Side-chain variants of a minibinder against Campylobacter N-(5'-phosphoribosyl)anthranilate isomerase

This site on Campylobacter N-(5'-phosphoribosyl)anthranilate isomerase poses a problem of mixed chemistry. Its helices display leucine, isoleucine and valine among glutamate, arginine and lysine, so a binder must cover nonpolar surface while accommodating charges of both signs. All structures and binding outcomes described here come from computation, and none is measured.

Target sequence: MLKLKICGIKDEKNAKDLAFLNIDFFGLIFAKSPRRVSLEQARNLSAIFHEKDKKVVGVFVDENLEQILRCIKEAKLDGIQIYRTITKEEFEILKVQNVFVWQVISVENSLDLKSEIFANLVLFDAKGILKGGNGISFDWTLLGSYTKDFILAGGIGLDNVHKAVKTGAKILDLNSKLEDEKGLKDINKIKQILKELKK

Starting 85-residue minibinder: SDNFTDEEMEELEEQIVALIRERFPNKNIAAAAIAVLVFAPEKIKRRYLRLYKDGKYDELVRLINEAGRQDMRDYDRREGRPPSG

Backbone model:
């Protein structure tokens, strides 16, 4: 029932190793980031994951609809994760294209849910200097007031994964805490997480 | 012929997006039309690019609009919804 996502994949060998693991979603970053991929990289990475029936999620910050749609087409993305607010019209277009939408809410001291959210799921991430990948966590007790299904991101690793599960998140998003000294996803650390989760 | 370089295709696509935003004042309709352009099969996209380059803007807009209507009918059928038009 609990699903896992690994974000910030940029290396084909890394992707080939990861595609064999019990992980459901893989994130490719199109926004400015040390982990940003080109369209050519994204096509190659997406093909690797799709060969193993994995879902590929494109990560965007403030890109406009045309930029997003082009990435979806070229990299055959199954869904998007986006930091700017998705509009109702954008959400309807993405639904017509069979592309799911994860709306990021960056959390510091409270859940800011003032506006209507047009997405399949909300993704809660710790607010930091970067949009995603900061390696920090927010106070997860804040999630007690949120009654819908959600994705939890931000600073999840071996030391807190069991607490992350207890939040009731449907998907755990894993990124920077599971990297080796070269910034690649550490297969052994990820296998340890899977073992802890009995996956 | 319709052999555009990748750079020419990108430039023409951006120009067609601008045309769509000008001709489709409803934001939902414009977004649907942009999706039609982006997801068009290569043969159809080359036709759109040629129409734009030849200044046949009314024909281009009409074709994109009809394709968008068809996409919505196909989506409604997949979801078991009454046709939206």
């Amino acid at each position: 029932m609990l699903k896992l996502k690994i974000c910030g994949i940029k290396d084909e060998k890394n992707a080939k190793d990861l595609a064999f693991l019990n992980i459901d979603f893989f994130g490719l970053i199109f926004a400015k980031s040390p982990r940003r991929v080109s369209l050519e990289q994204a096509r190659n990475l997406s093909a690797i994951f799709h060969e193993k029936d994995k879902k590929v999620v494109g990560v965007f910050v403030d890109e406009n609809l045309e930029q997003i749609l082009r990435c979806i087409k070229e990299a055959k993305l199954d869904g998007i994760q986006i930091y700017r607010t998705i509009t109702k019209e954008e959400f309807e277009i993405l639904k017509v294209q069979n592309v799911f939408v994860w709306q990021v809410i960056s959390v510091e001291n409270s859940l800011d849910l003032k506006s209507e959210i047009f997405a399949n799921l909300v993704l809660f991430d710790a607010k930091g200097i970067l949009k995603g990948g900061n390696g920090i966590s927010f106070d997860w007790t804040l999630l007690g007031s949120y009654t819908k299904d959600f994705i939890l991101a931000g600073g999840i690793g071996l030391d807190n994964v069991h607490k992350a599960v207890k939040t009731g998140a449907k998907i755990l998003d894993l990124n920077s805490k599971l990297e080796d000294e070269k910034g690649l996803k550490d297969i052994n650390k990820i296998k340890q997480i899977l073992k802890e989760l009995k996956k | 012929s319709d052999n555009f370089t990748d750079e020419e295709m990108e430039e023409l696509e951006e120009q067609i997006v601008a045309l769509i935003r000008e001709r489709f004042p409803n934001k939902n309709i414009a977004a649907a039309a942009i999706a039609v352009l982006v997801f068009a099969p290569e043969k159809i996209k080359r036709r759109y690019l040629r129409l734009y380059k030849d200044g046949k803007y009314d024909e281009l807009v009409r074709l994109i609009n009809e394709a968008g209507r068809q996409d919505m009918r196909d989506y409604d059928r997949r979801e078991g919804r009454p046709p939206s038009g």

Each variant is made from the running best, initially the starting design, and compared with it. All mutations are in the binder.

1. Lysine in place of Ala31 alters a helix 2 residue that rests on target Ile93. Predicted affinity declines from the running best. No reliable pose emerges, but a long, charged side chain may fit poorly where a methyl group sat.

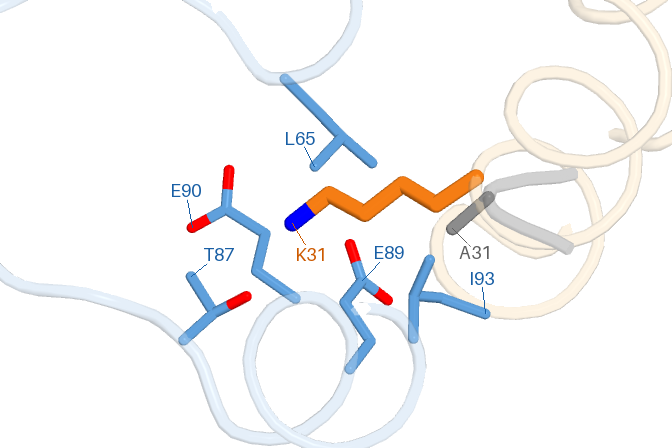
Lysine (orange) in place of Ala31 (gray), overlaid on the earlier pose, with target Leu65, Glu89, Glu90 and Ile93 in blue. The close-ups each come from a single predicted structure, whose polar contacts are dashed; some don't hold up in repeat predictions, and the text doesn't count them.

2. This variant combines lysine in place of Glu14, isoleucine in place of Ala32 and phenylalanine in place of Tyr75. Glu14 and Ala32 graze target Glu66 and Ile93, respectively, while Tyr75 lies against target Lys95 and Val96. Modelled binding is impaired. The pose is uncertain, and no single mutation can be blamed.

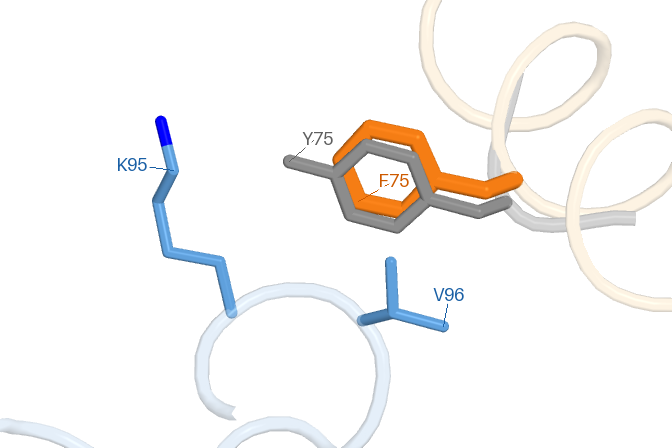
Phenylalanine in place of Tyr75, overlaid on the earlier pose beside target Lys95 and Val96.

3. Glutamate in place of Tyr75 changes only that helix 4 contact with target Lys95 and Val96. The prediction flags a loss of affinity. There is no dependable pose, though a carboxylate plausibly covers these residues' nonpolar atoms less well than a ring.

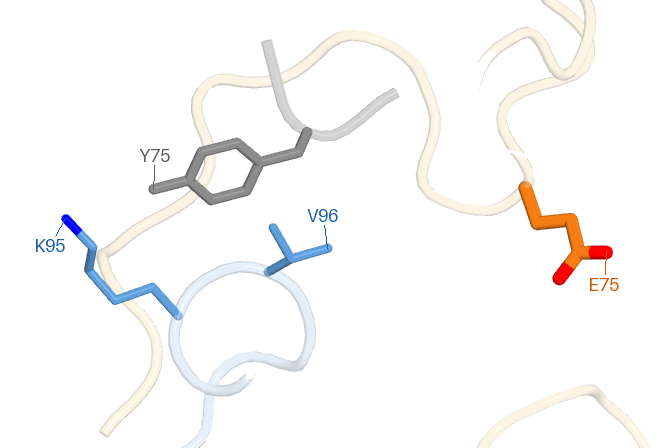
Glutamate in place of Tyr75, overlaid on the earlier pose beside target Lys95 and Val96.

4. Methionine in place of Asp71 replaces a helix 4 residue with no persistent target contact. The computed result is a large improvement, and this variant becomes the running best. Met71 packs against target Val96, while binder Ala31 and Ile34 gain contacts with target Glu89 and Leu65, respectively. The flexible, nonpolar chain probably buries surface that the short, charged aspartate cannot.

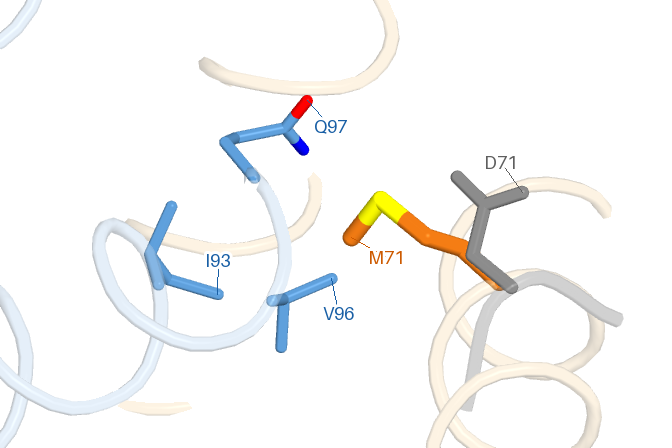
Methionine in place of Asp71, with target Ile93, Val96 and Gln97.

5. Leucine in place of Ala35 enlarges a helix 2 residue in light contact with target Leu69, Ile93 and Gln97. Predicted affinity falls far below the running best. The binder cannot be placed with confidence; the space between the helices may be too tight for leucine.

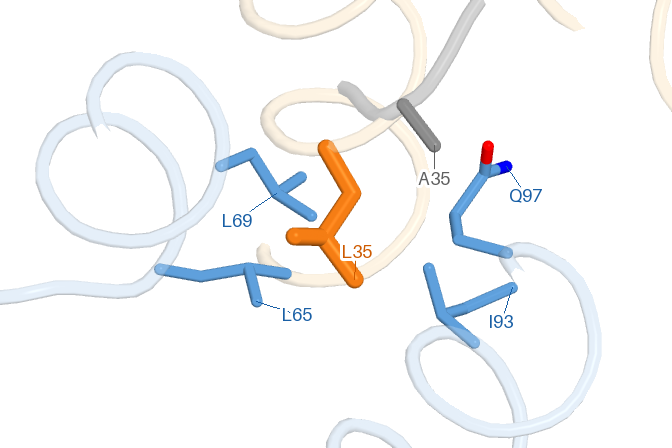
Leucine in place of Ala35, overlaid on the earlier pose among target Leu65, Leu69, Ile93 and Gln97.

6. Leucine in place of Glu10 alters a helix 1 residue that both packs against target Arg70 and forms a salt bridge with it. Modelled binding is improved, and Leu10 joins Met71 in the running best. Leucine keeps the packing, and binder Arg21 gains a salt bridge to target Glu66, although the contacts just gained by Ala31 and Ile34 recede. Leucine may suit the arginine's hydrocarbon stem, and repulsion may ease as binder Glu13 no longer lies close to target Glu66.

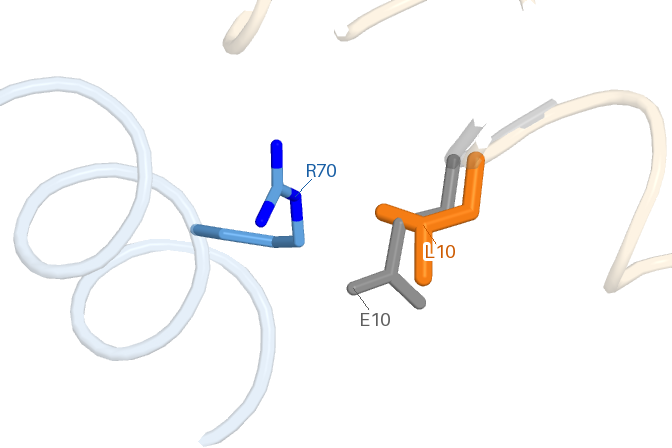
Leucine in place of Glu10, with target Arg70.

7. Tryptophan in place of Arg21 changes the helix 1 partner in that salt bridge to target Glu66. The prediction points to weaker binding. Trp21 finds no lasting contact, and binder Glu13 again approaches target Glu66, suggesting that the positive charge at position 21 matters more than bulk.

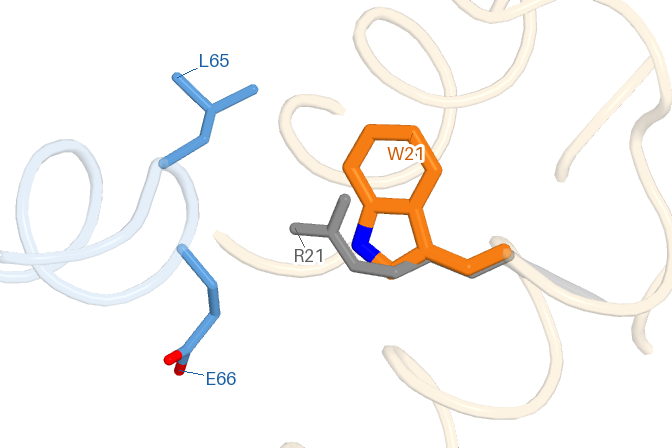
Tryptophan in place of Arg21, with target Leu65 and Glu66.

8. Arginine in place of Ala31 alters a residue that now only brushes target Leu65, Glu89 and Ile93. The computed result is a large setback. No trustworthy pose results. As with lysine, crowding probably outweighs any attraction to the target's nearby glutamates.

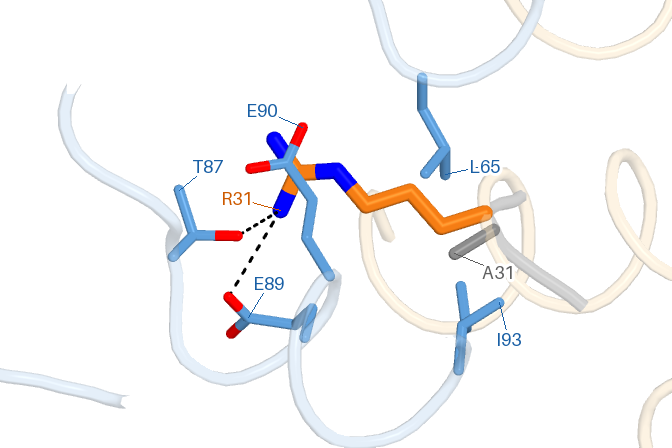
Arginine in place of Ala31, with target Leu65, Glu89, Glu90 and Ile93.

9. Arginine in place of Lys27 accompanies leucine in place of Ala31 and threonine in place of Ile44. Lys27 rests on target Glu89, Ala31 makes its light contacts, and Ile44 has no stable target partner. Predicted affinity declines sharply. Arg27 adds a salt bridge to target Glu90, and Leu31 meets target Leu65, Glu89, Glu90 and Ile93, but binder Arg21 loses its bridge. Bulk at position 31 is a plausible cause, though it is not isolated here.

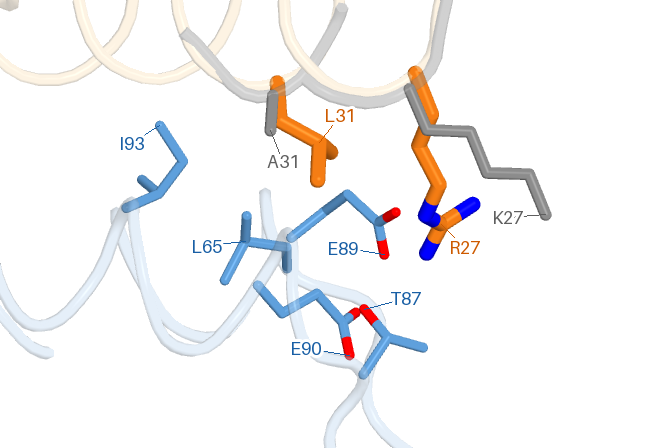
Leucine in place of Ala31 and arginine in place of Lys27, with target Leu65, Glu89, Glu90 and Ile93.

10. Leucine in place of Ile44 exchanges isomers at a helix 3 position without consistent target contact. Modelled binding is essentially preserved, and the running best keeps isoleucine. Leu44 likewise finds no target partner, which probably explains the tolerance.

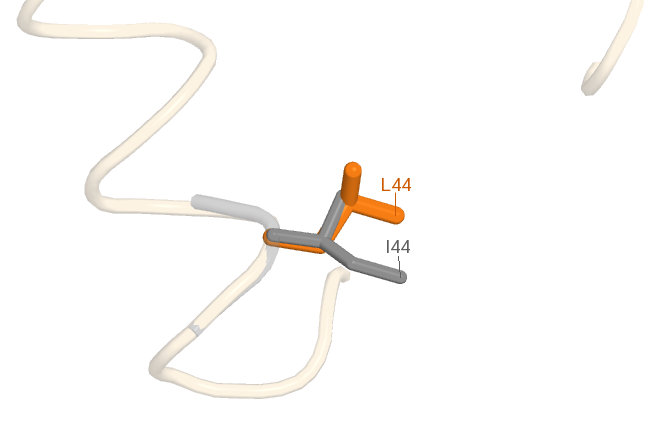
Leucine in place of Ile44, with no target residue near enough to draw.

11. This variant has glutamate in place of Leu10, leucine in place of Val17 and leucine in place of Ala32. The outgoing residues touch target Arg70, Glu66 and, faintly, Ile93, respectively. The prediction flags a large affinity loss. Glu10 fails to engage target Arg70, while Leu17 and Leu32 pack against target Glu66 and Ile93. Undoing variant 6 likely contributes, and the two larger side chains may also disturb the fit.

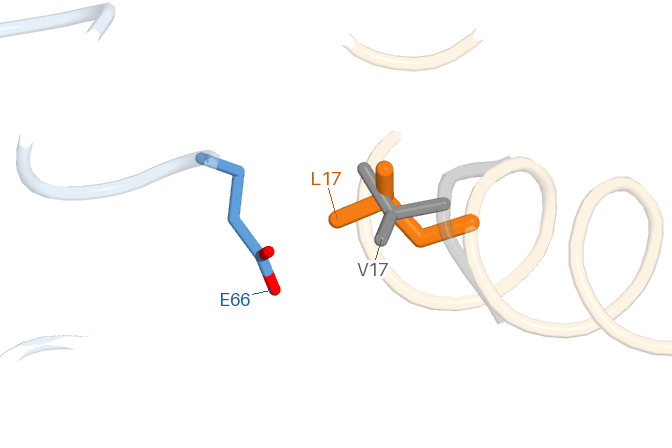
Leucine in place of Val17, with target Glu66.

12. Alanine in place of Val17 shortens the helix 1 side chain lying against target Glu66. The computed result is a setback. Ala17 keeps that contact, but binder Glu13 and Glu14 approach the same glutamate, Arg21 loses its bridge, and binder Phe39 leaves target Ile72. Valine may act as a spacer that positions the surrounding charges.

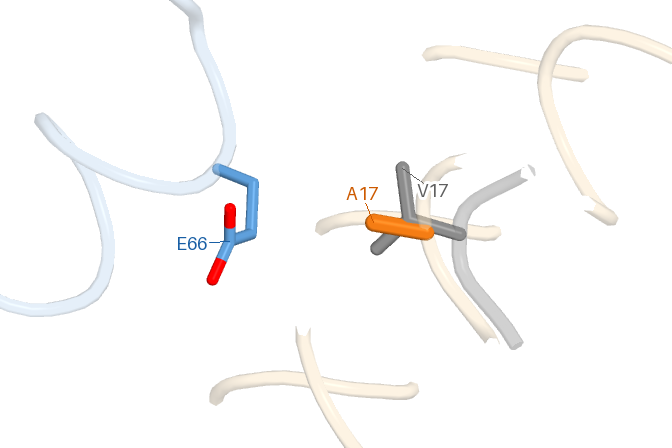
Alanine in place of Val17, with target Glu66.

13. Methionine in place of Ala32 lengthens a helix 2 residue that skims target Ile93. Predicted affinity drops below the running best. Met32 still scarcely reaches that isoleucine, binder Ala35 settles against it, and binder Arg78 loses a hydrogen bond to target Asn98. These shifts do not clearly explain the decline.

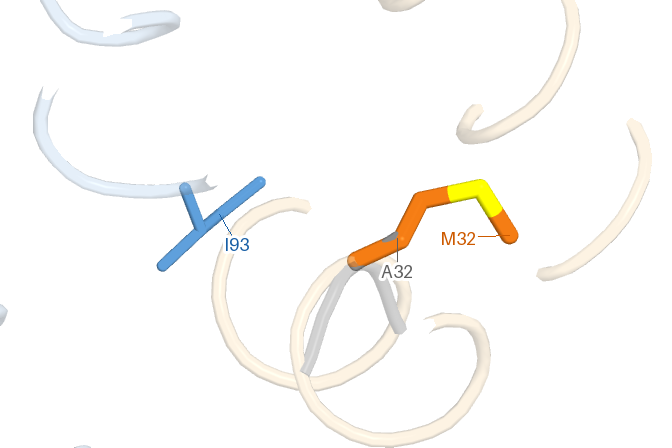
Methionine in place of Ala32, with target Ile93.

14. Arginine in place of Glu13 reverses a helix 1 charge that pairs with target Arg70. Modelled binding is severely impaired. Arg13 bridges to target Glu66 but lies against the like-charged Arg70, and binder Leu10, Arg21 and Phe39 each lose a contact. The new arginine probably repels target Arg70 while competing with binder Arg21 for its partner.

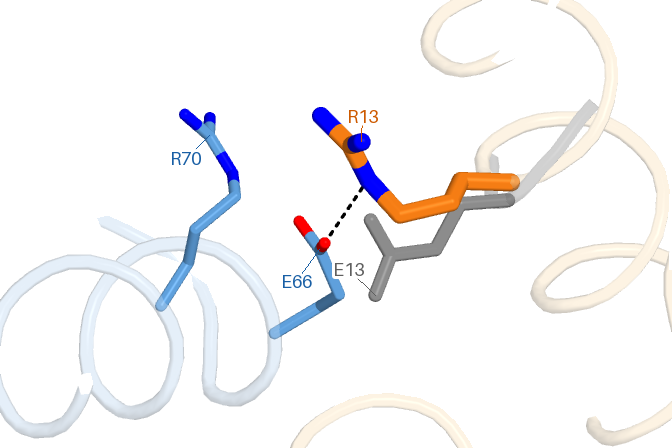
Arginine in place of Glu13, with target Glu66 and Arg70.

15. Histidine in place of Glu14 comes with glutamine in place of Ala31 and glutamate in place of Met71. Glu14 grazes target Arg70, Ala31 brushes target Leu65, Glu89 and Ile93, and Met71 covers target Val96. The prediction points to much weaker binding. His14 remains peripheral, Gln31 meets target Leu65, and Glu71 trades the valine contact for a hydrogen bond to target Gln97. Binder Val38 also loses its backbone hydrogen bond to target Lys73. Lost nonpolar packing and crowding at position 31 would both fit earlier variants, but cannot be separated.

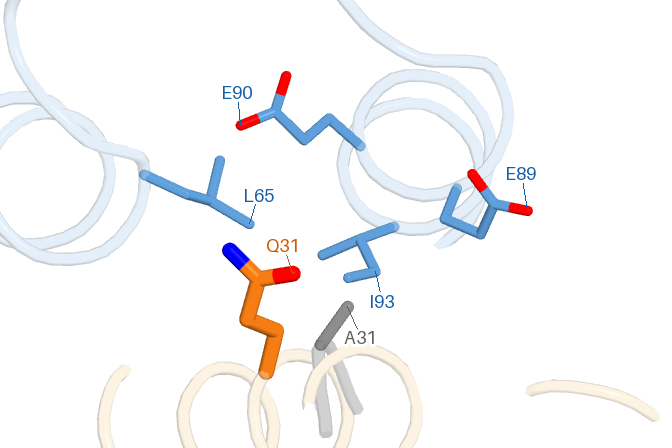
Glutamine in place of Ala31, with target Leu65, Glu89, Glu90 and Ile93.

16. Aspartate in place of Glu14 comes with arginine in place of Asn28 and leucine in place of Ile64. Glu14 grazes target Arg70, Asn28 in helix 2 rests on target Glu89, and Ile64 in helix 4 has no regular target contact. The computed result is an improvement, and all three mutations enter the running best. Asp14 forms a salt bridge with target Arg70 despite lying near Glu66, Arg28 packs and pairs with target Glu92, and Leu64 stays off the interface. Binder Ala31, Ile34 and Met72 gain packing. The new charge pairs are a likely reason, though neither is tested alone.

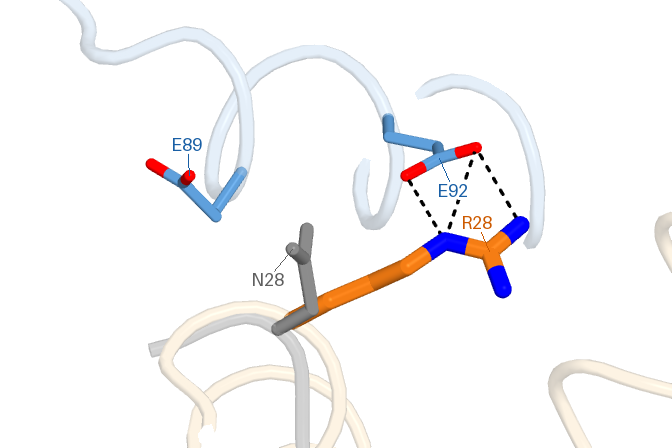
Arginine in place of Asn28, with target Glu89 and Glu92.

17. Glutamine in place of Glu13 puts a similarly sized amide where an acid pairs with target Arg70. Predicted affinity declines from the running best. Gln13 instead packs against target Glu66 and hydrogen-bonds to it, while binder Asp14 and Arg21 lose their salt bridges. Together with variant 14, this suggests that a negative charge here organizes the neighboring ion pairs.

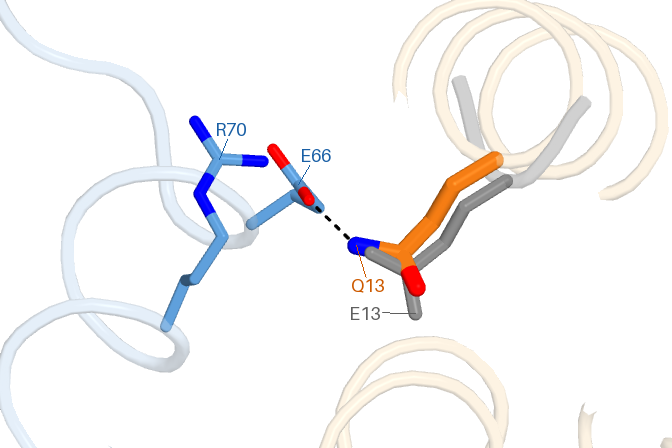
Glutamine in place of Glu13, with target Glu66 and Arg70.

The best design overall is variant 16, which carries Leu10, Asp14, Arg28, Leu64 and Met71. It has a confidently modelled interface and is predicted to bind far better than the starting design.

Final sequence: SDNFTDEEMLELEDQIVALIRERFPNKRIAAAAIAVLVFAPEKIKRRYLRLYKDGKYDELVRLLNEAGRQMMRDYDRREGRPPSG

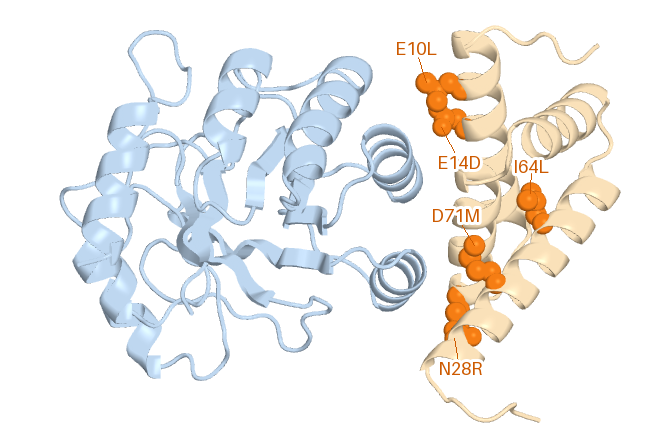
The final complex, with the target pale blue, the binder pale orange and side chains that differ from the start as orange spheres.

The predictions favor nonpolar cover for target Val96, supplied by methionine at binder position 71 and tyrosine at 75. Binder Ile34, Val38, Phe39 and Met72 also cover the target's hydrophobic residues, although no variant tests them. Around target Glu66 and Arg70, the favored binder has leucine at 10, an acid at 13, medium-sized valine at 17 and arginine at 21. Aspartate at 14 and arginine at 28, the latter facing target Glu92, are supported only in combination with leucine at 64.

The predictions disfavor enlarging the binder's alanines at 31, 32 and 35, placing acids at 71 or 75, and removing or reversing the charges at 13 and 21. At this site, a lightly touching alanine need not mark room to grow, and a new salt bridge may cost more than it adds if it displaces existing pairs.